# Designing an antibody Fv against a Chryseobacterium DUF2283 protein

An arginine on a loop between two strands marks the binding site on this target, a DUF2283 domain-containing protein from Chryseobacterium. Every structure and binding effect here, however believable, is computed rather than measured.

Target sequence: MKVFDYQNQDGKFIFISKDFPKSIEEKEVNLPKSIVIDYEIKHNATTHELHIKESRNGNILVYDVTNLSHNTLQKLIEDIKKSIRMNNFYLHKHFIPVS

Starting Fv: VH: EVQLVQSGPELKKPGASVKVSCKASGYPFTFFDINWVRQAPGQGLEWMGWIDTNTGEPTYADDFKGRFVFSLDTSVSTAYLQISSLKAEDTAVYYCERIFPDSNWGQGTLVTVSS VL: DIQVTQSPSSLSASVGDRVTITCITSTDVYNNVNWYQQKPGKVPKLLISGAKYLQPGVPSRFSGSGSGTDFTLTISSLQPEDVATYYCLQNKYDTYTFGQGTKVEIK

Predicted complex (target, then binder):
Amino acid sequence: MKVFDYQNQDGKFIFISKDFPKSIEEKEVNLPKSIVIDYEIKHNATTHELHIKESRNGNILVYDVTNLSHNTLQKLIEDIKKSIRMNNFYLHKHFIPVS
Amino acid sequence: EVQLVQSGPELKKPGASVKVSCKASGYPFTFFDINWVRQAPGQGLEWMGWIDTNTGEPTYADDFKGRFVFSLDTSVSTAYLQISSLKAEDTAVYYCERIFPDSNWGQGTLVTVSS
Amino acid sequence: DIQVTQSPSSLSASVGDRVTITCITSTDVYNNVNWYQQKPGKVPKLLISGAKYLQPGVPSRFSGSGSGTDFTLTISSLQPEDVATYYCLQNKYDTYTFGQGTKVEIK
């Protein structure tokens, strides 16, 4: 999925996606902040991919962020890091007690 | 201790319905999805789908879109699998699994469909 | 849905042999592959997640490798208690698919 813009809303990340060049119609793709527990940026020769580990089933969600500006990508990464810190704190404190 | 405890075996006739339960304990039920897996006698594992235990939204594999319905009762930390219009080929063991943060399986529920 | 082809469908080996089981997906699943062991009459057990991460309590003779479309489970020295059927599961969001399984027996 190719991401062309990002919005930080309460409780979620909103990715603005297009099936370019086939379509210029924008689609919103939502990522709840509460499920983001890890991330990685993978650089290929022509693409940059954001890999998100989610906490409900352990899936890796993959977003093509090549078309984000440097400033937008850095803001997204900072916002992701904040969510990961909060979620890992909650998971260790409240949600994964094993006796 | 995390446990997934399933309802007991079922013997049904073709055309009937069955509802299998999967009761979770030892963890916050609404924070992790429940997956359903089928295994026909002598056959391999088939992933059926999952249910988001917070929203109740199910996801089904293509072969299980139709007569198979996932549901919840979060007040008792329980997931359900309902199969309608039972056919002989529905005879199988049905498992629930919580895959994340670590894998936990229910003991399986044998559903037998015979005339 | 993503197709998963597991090979071989069965094998027979001696205690101490190196055993290799392969799993090929119809599309790139990155590292989203789990390996499960199911002993006769038992529920399945997760051995490896994320293609290569060994689960706690699983013997170190088990290892996983691969990424993209080609994945391998290796048992470096087969033991009698390893008699089981082994399954790969591709678990890329939001479609999961089991391979058909590999039955491992001792000669």
């Amino acid at each position: 999925m190719k991401v062309f813009d990002y919005q930080n809303q309460d409780g979620k990340f909103i990715f603005i996606s297009k099936d370019f060049p086939k379509s210029i119609e924008e689609k919103e793709v939502n990522l709840p902040k509460s499920i983001v527990i890890d991330y990685e940026i993978k650089h290929n020769a022509t693409t940059h991919e954001l890999h998100i580990k989610e906490s409900r089933n352990g899936n890796i969600l993959v977003y093509d962020v090549t078309n984000l500006s440097h400033n937008t990508l850095q803001k997204l990464i900072e916002d992701i890091k904040k969510s990961i810190r909060m979620n890992n704190f909650y998971l260790h404190k409240h949600f994964i007690p094993v006796s | 201790e995390v446990q997934l405890v399933q309802s007991g075996p079922e013997l049904k006739k073709p055309g009937a319905s069955v509802k299998v339960s999967c009761k979770a304990s030892g963890y916050p039920f609404t924070f992790f999805d429940i997956n359903w897996v089928r295994q026909a006698p002598g056959q391999g594992l088939e992933w059926m789908g999952w249910i988001d235990t917070n929203t109740g939204e199910p996801t089904y594999a293509d072969d299980f879109k139709g007569r198979f319905v996932f549901s919840l009762d979060t007040s008792v930390s329980t997931a359900y699998l309902q199969i309608s219009s039972l056919k002989a080929e529905d005879t199988a063991v049905y498992y629930c699994e919580r895959i994340f943060p670590d894998s936990n399986w229910g003991q399986g529920t044998l559903v037998t469909v015979s005339s | 849905d993503i197709q998963v082809t597991q090979s071989p469908s069965s094998l027979s080996a001696s205690v101490g042999d190196r055993v290799t089981i392969t799993c090929i997906t119809s599309t790139d699943v990155y590292n989203n592959v789990n390996w499960y062991q199911q002993k006769p009459g038992k529920v399945p057990k997760l051995l490896i997640s994320g293609a290569k991460y060994l689960q706690p309590g699983v013997p170190s003779r088990f290892s996983g490798s691969g990424s993209g479309t080609d994945f391998t489970l290796t048992i470096s020295s087969l033991q009698p208690e390893d008699v089981a059927t082994y399954y790969c599961l591709q678990n890329k969001y939001d479609t999961y698919t089991f391979g058909q399984g590999t039955k491992v027996e001792i000669k």

Numbering is sequential along each chain. VH and VL denote the antibody's chains. Each variant is made from, and compared with, the best design so far, called the reference.

## VH Phe100→Pro

Q: VH Phe100, in CDR-H3, packs against target Ile37, Ser55, Asn57 and Gly58. What does proline do here?

A: It is predicted to weaken binding greatly, leaving no reliable pose. Proline probably cannot cover the same surface, and it constrains the backbone.

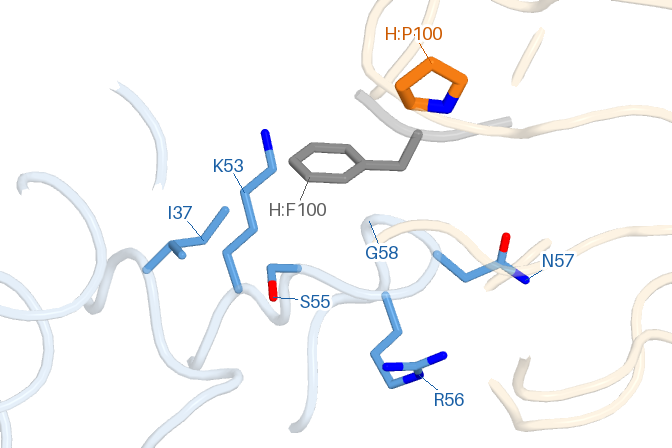
VH Phe100→Pro near target Ile37 and Ser55 to Gly58, with the old side chain gray, the new one orange and the target blue. In every panel, a dashed line is a polar contact in that particular model; the discussion ignores those that don't recur across predictions.

## VH Phe100→Leu

Q: How does leucine fare in place of the ring lying against target Ile37 and Gly58?

A: Predicted binding is sharply reduced, and the pose becomes uncertain. Hydrophobicity alone seems insufficient; a flat ring may fit better over glycine, which has no side chain.

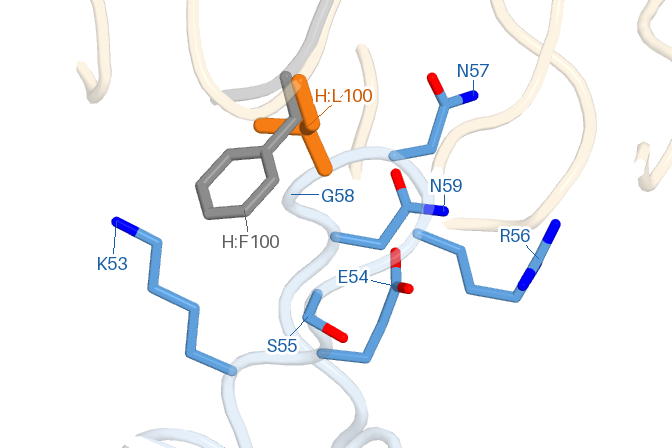
VH Phe100→Leu near target Lys53 to Asn59.

## VH Gly26→Ala

Q: VH Gly26, in CDR-H1, makes no lasting target contact. What does adding a methyl group do?

A: Predicted binding is essentially unchanged. Alanine also stays clear of the target.

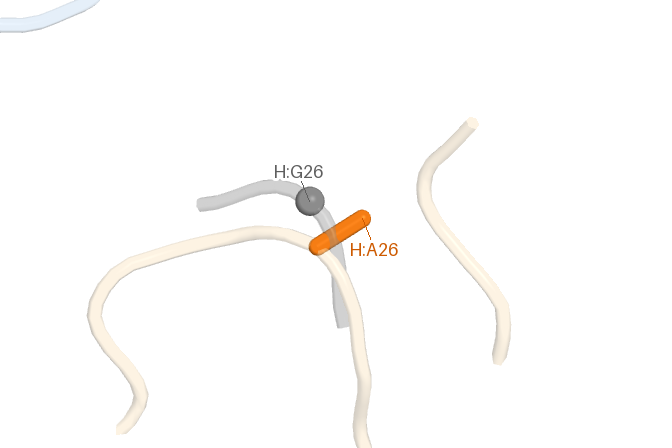
VH Gly26→Ala, with no target residue close enough to draw.

## VH Ile99→Ala + VH Asp102→Pro

Q: In CDR-H3, Ile99 grazes target Asn57, while Asp102 has no steady target contact. What follows from replacing both?

A: The variant is far less likely to bind, by the model, and has no dependable pose. Either substitution might distort the loop that presents VH Phe100.

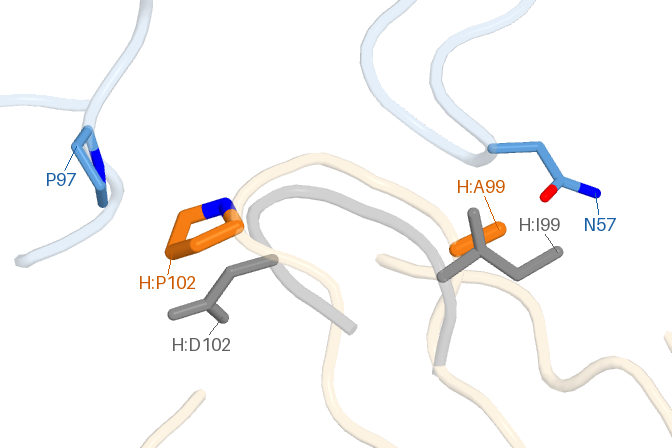
VH Ile99→Ala + Asp102→Pro near target Asn57 and Pro97.

## VH Asn54→Trp

Q: VH Asn54, in CDR-H2, only brushes target Arg56. How does tryptophan compare?

A: The modelled interaction gets much weaker, with no clear placement. The bulky indole may crowd the arginine or disturb its own loop.

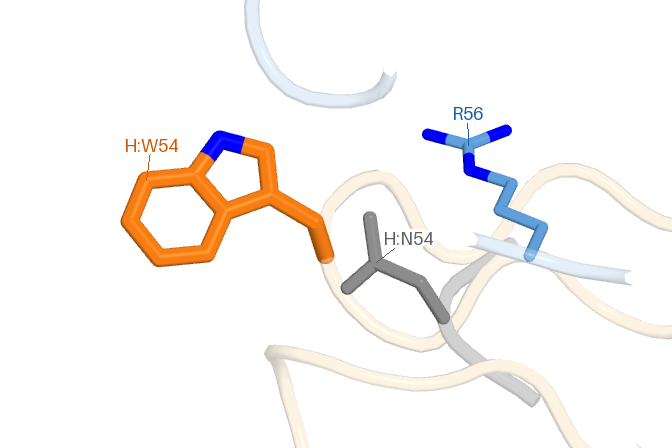
VH Asn54→Trp beside target Arg56.

## VH Pro101→Ala

Q: VH Pro101 rests against Ile96 in a target loop. What happens with alanine?

A: Predicted binding is heavily reduced, and no trustworthy pose emerges. Proline plausibly supplies both a nonpolar contact and a fixed bend in CDR-H3.

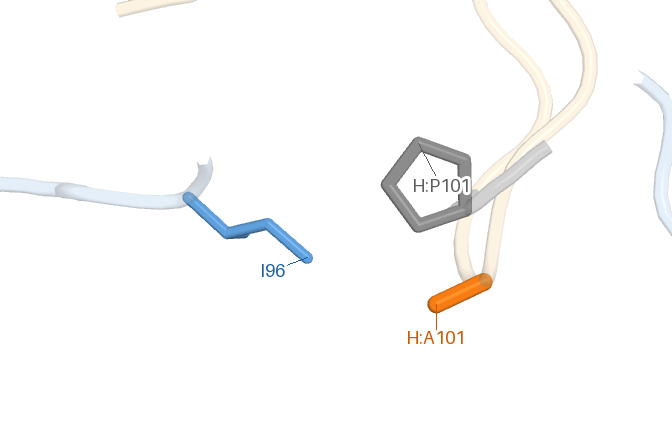
VH Pro101→Ala beside target Ile96.

## VH Asp33→Ser + VL Tyr93→Asn

Q: VH Asp33 packs on target Arg56 and Asn57, holding Arg56 by a salt bridge and a backbone hydrogen bond. VL Tyr93 packs on target Asn59 and Leu61. What do smaller, neutral residues do?

A: Predicted binding is improved, and this becomes the reference. Ser33 gives up the salt bridge but keeps the backbone bond and packing with Arg56. Asn93 hydrogen-bonds to Asn59 through its own backbone.

VH Trp50 now packs on Arg56 and VH Phe32 on target Phe95, while VH Thr30 and Thr53 lose their bonds to Arg56. Smaller side chains may let the antibody settle differently, though neither substitution can be credited alone.

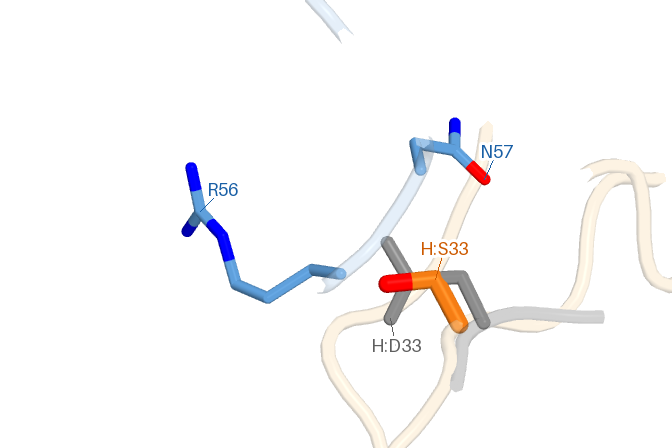
VH Asp33→Ser beside target Arg56 and Asn57.

## VL Tyr96→Arg

Q: VL Tyr96, in CDR-L3, hydrogen-bonds to target Asn57 and Asn59 and packs on the latter. How does arginine perform?

A: The modelled interaction gets weaker. Arginine bonds to Asn59 and the Asn57 backbone but loses the packing, and VH Trp50 leaves target Arg56. Hydrogen bonds apparently cannot replace the ring's surface.

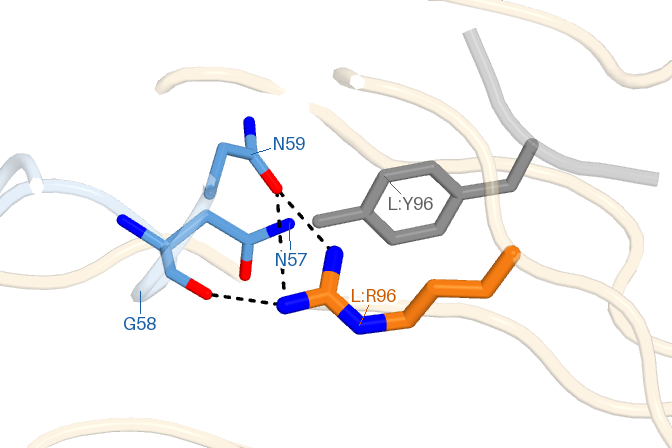
VL Tyr96→Arg near target Asn57, Gly58 and Asn59.

## VH Phe32→Met + VH Pro101→Leu

Q: Both original residues pack on target Phe95 in the reference. What is the effect of more flexible hydrophobic replacements?

A: The pair is predicted to weaken binding severely, with no settled pose. Losing proline is a likely contributor, given the alanine result, but methionine's share is unknown.

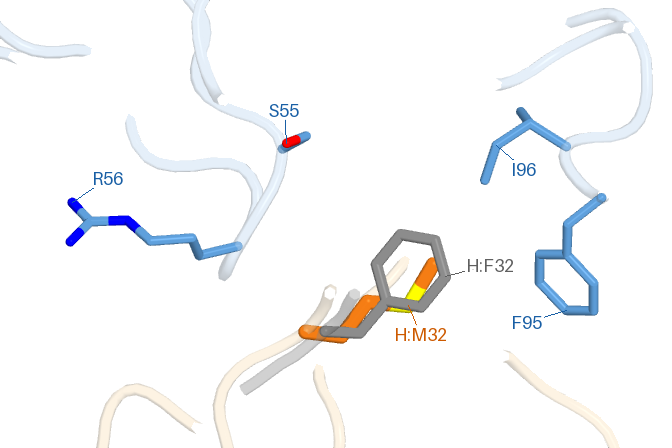
VH Phe32→Met near target Ser55, Arg56, Phe95 and Ile96.

## VH Phe100→Tyr + VH Pro101→Phe

Q: VH Phe100 touches target Ile37, Lys53, Ser55, Asn57 and Gly58, and VH Pro101 touches target Phe95. What comes of these aromatic substitutions?

A: By the model, the variant is much less likely to bind, and its placement is unreliable. Proline is again missing, so tyrosine cannot be judged separately.

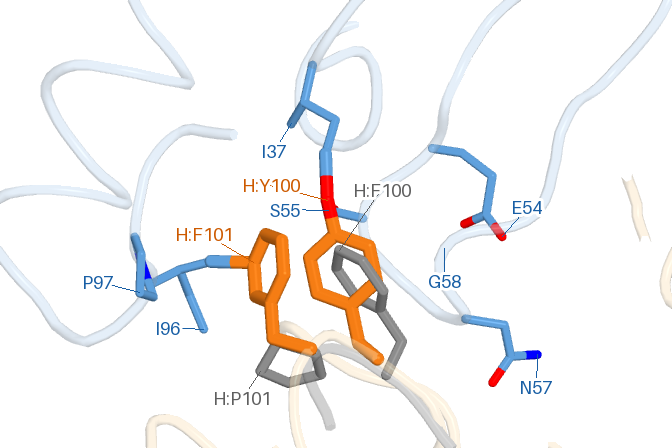
VH Phe100→Tyr + Pro101→Phe near target Ile37, Asn57, Gly58 and Ile96.

## VL Asn31→Ser

Q: VL Asn31, in CDR-L1, has no persistent target contact. What does serine change?

A: It is predicted to strengthen binding and joins the reference. Ser31 makes no steady contact either, but VL Asn32 gains a hydrogen bond to the target Ile60 backbone, and VL Asn91 gains bonds to target Asn59. VL Tyr30 releases target Glu49 and His51. The benefit looks indirect, perhaps through loop shape.

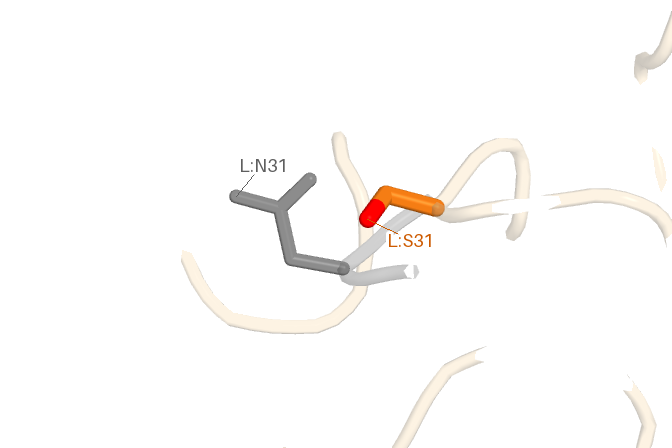
VL Asn31→Ser, with no target residue close enough to draw.

## VH Asp52→Phe + VL Asn32→Phe

Q: VH Asp52 lightly touches target Arg56, while VL Asn32 packs on target Ile60 and bonds to its backbone. How do phenylalanines fare?

A: Predicted binding is reduced. The rings pack on Arg56 and Ile60 respectively, but the Ile60 hydrogen bond disappears, as do those between VL Asn91 and target Asn59. Those losses, or removing an acid near arginine, could explain the decline.

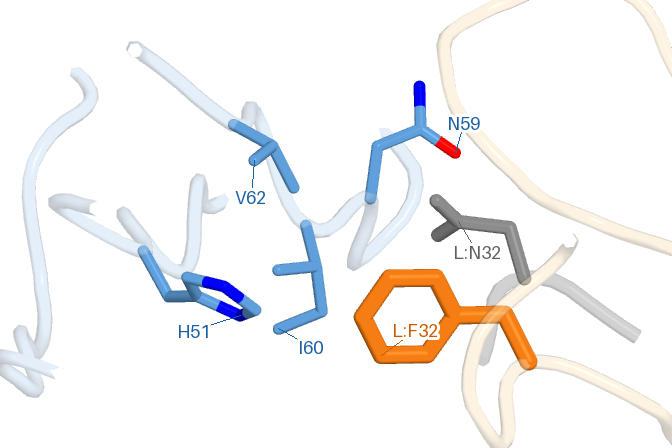
VL Asn32→Phe near target His51, Asn59, Ile60 and Val62.

## VL Asn91→Gln + VL Tyr96→Phe

Q: VL Asn91 bonds to and packs on target Asn59; VL Tyr96 does both with target Asn57 and Asn59. What if the amide lengthens and the ring loses its hydroxyl?

A: The modelled interaction gets stronger, and both substitutions enter the reference. Gln91 keeps the Asn59 contacts and also reaches the Asn57 backbone. Phe96 retains the packing without hydrogen bonds, while VH Ser33 gains bonds to target Asn57 and the Arg56 backbone. Neighbours seem to take over the hydroxyl's role, though the substitutions' separate effects are unknown.

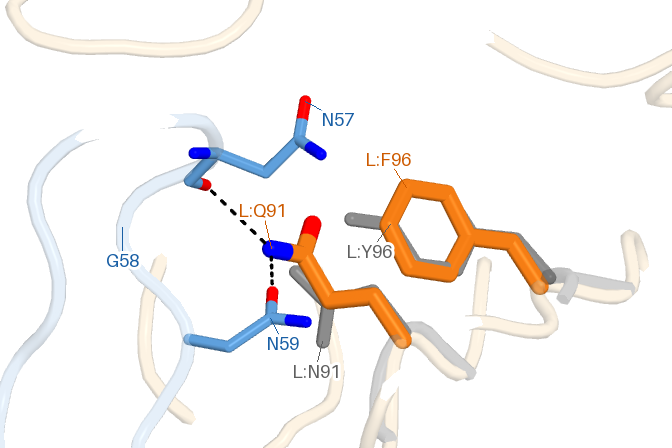
VL Asn91→Gln + Tyr96→Phe near target Asn57, Gly58 and Asn59.

## VH Pro28→Phe + VL Tyr30→Trp

Q: VH Pro28 packs on target His94 and Ile96, and VL Tyr30 on Val62 in a target strand. What do larger rings do?

A: This variant is less likely to bind, by the model. Trp30 keeps Val62, but Phe28 retains only His94, and VH Phe100 loses target Lys53. Added bulk at either position may shift the fit.

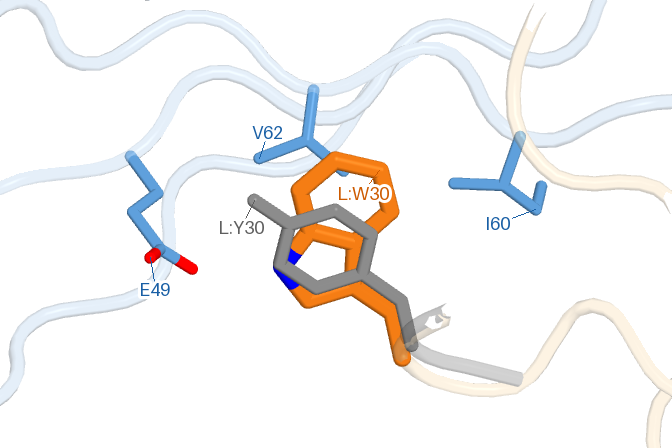
VL Tyr30→Trp near target Glu49, Ile60 and Val62.

## VL Tyr30→Leu

Q: How does leucine compare with the tyrosine lying against target Val62?

A: The substitution is predicted to weaken binding. Leucine scarcely reaches Val62, and VL Asn32 stops packing on target Ile60. Tyrosine's length and flat face probably suit this strand better.

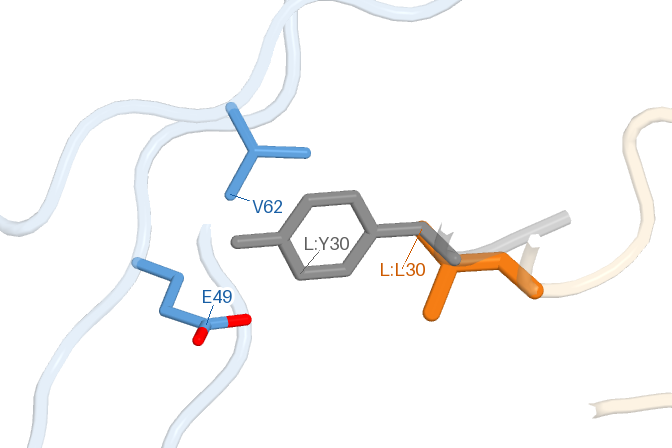
VL Tyr30→Leu near target Glu49 and Val62.

## VH Gly26→Phe + VH Asp102→Pro

Q: Neither original residue holds a steady target contact. What results from replacing both?

A: Predicted binding is about the same, so the reference stands. Phe26 skims target Phe95, Pro102 stays clear, and VH Pro28 and Phe31 exchange target His94 for other contacts. Tolerance of Pro102 suggests that VH Ile99→Ala drove the earlier decline, although the background differs.

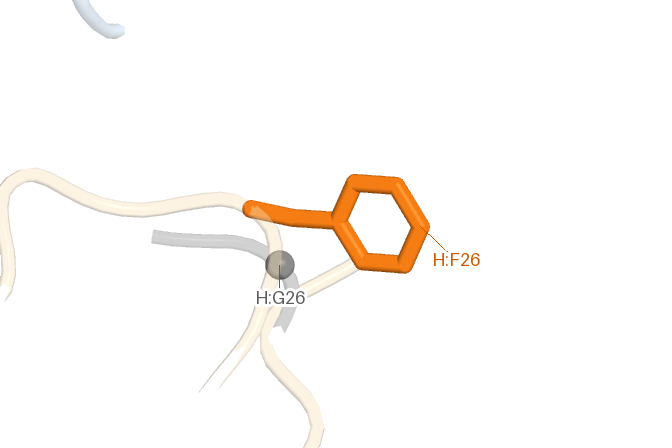
VH Gly26→Phe + Asp102→Pro is shown at position 26, with no target residue close enough to draw.

## VL Tyr30→Ser + VL Phe96→Tyr

Q: VL Tyr30 packs on target Val62, and VL Phe96 on target Asn57 and Asn59. What happens when the first shrinks and the second regains its hydroxyl?

A: The modelled interaction gets far weaker. Ser30 trades Val62 for a hydrogen bond to target Lys42. Tyr96 bonds to both asparagines again, while VH Ser33 loses its Asn57 bond. Losing the ring at position 30 is a plausible cause, as with leucine, but the hydroxyl may contribute.

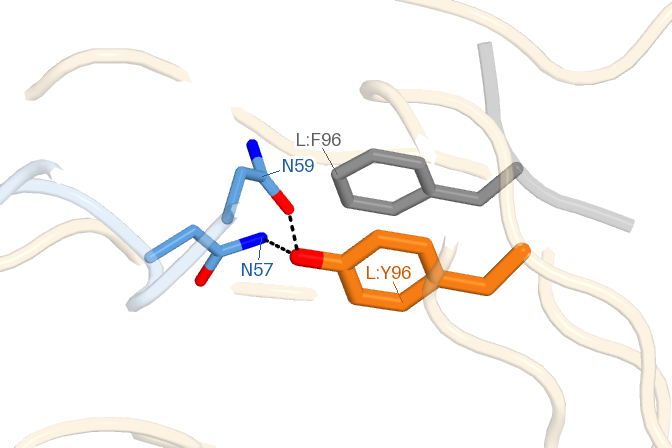
VL Phe96→Tyr beside target Asn57 and Asn59.

## The resulting design

The best design carries VH Asp33→Ser + VL Asn31→Ser + VL Asn91→Gln + VL Tyr93→Asn + VL Tyr96→Phe. Its predicted binding is greatly improved over the start, with moderate confidence in the modelled interface.

Final Fv: VH: EVQLVQSGPELKKPGASVKVSCKASGYPFTFFSINWVRQAPGQGLEWMGWIDTNTGEPTYADDFKGRFVFSLDTSVSTAYLQISSLKAEDTAVYYCERIFPDSNWGQGTLVTVSS VL: DIQVTQSPSSLSASVGDRVTITCITSTDVYSNVNWYQQKPGKVPKLLISGAKYLQPGVPSRFSGSGSGTDFTLTISSLQPEDVATYYCLQQKNDTFTFGQGTKVEIK

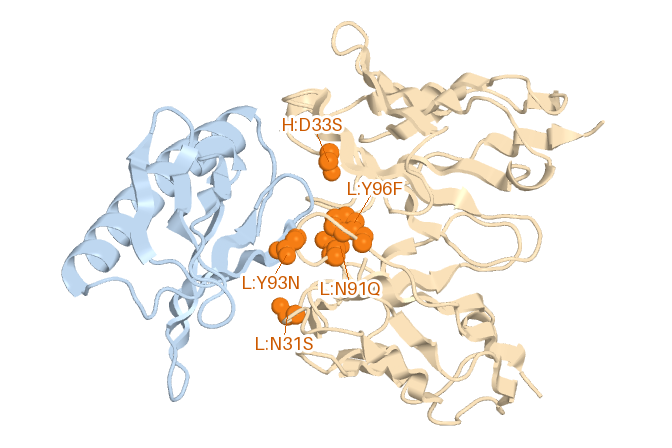
The final complex, with the target pale blue, the binder pale orange and the side chains that differ from the start as orange spheres.

## What this target wants

The predictions favor compact polar residues around target Arg56 to Ile60. VH Ser33, VH Asn35 and VL Gln91 hydrogen-bond to Asn57, VL Gln91 and Asn93 to Asn59, and VL Asn32 to the Ile60 backbone. Arg56 pairs with acidic VH Asp52 and packs against VH Trp50.

Around this network, the model favors well-fitted rings: VH Phe100 over target Ile37 and Gly58, VL Phe96 against Asn57 and Asn59, and VL Tyr30 on Val62. VH Pro28, Phe31 and Phe32 cover the target's helix near His94 and the following loop.

The predictions argue for preserving VH Ile99, Phe100 and Pro101, and for avoiding tryptophan at VH 54, arginine at VL 96 and smaller nonaromatic residues at VL 30.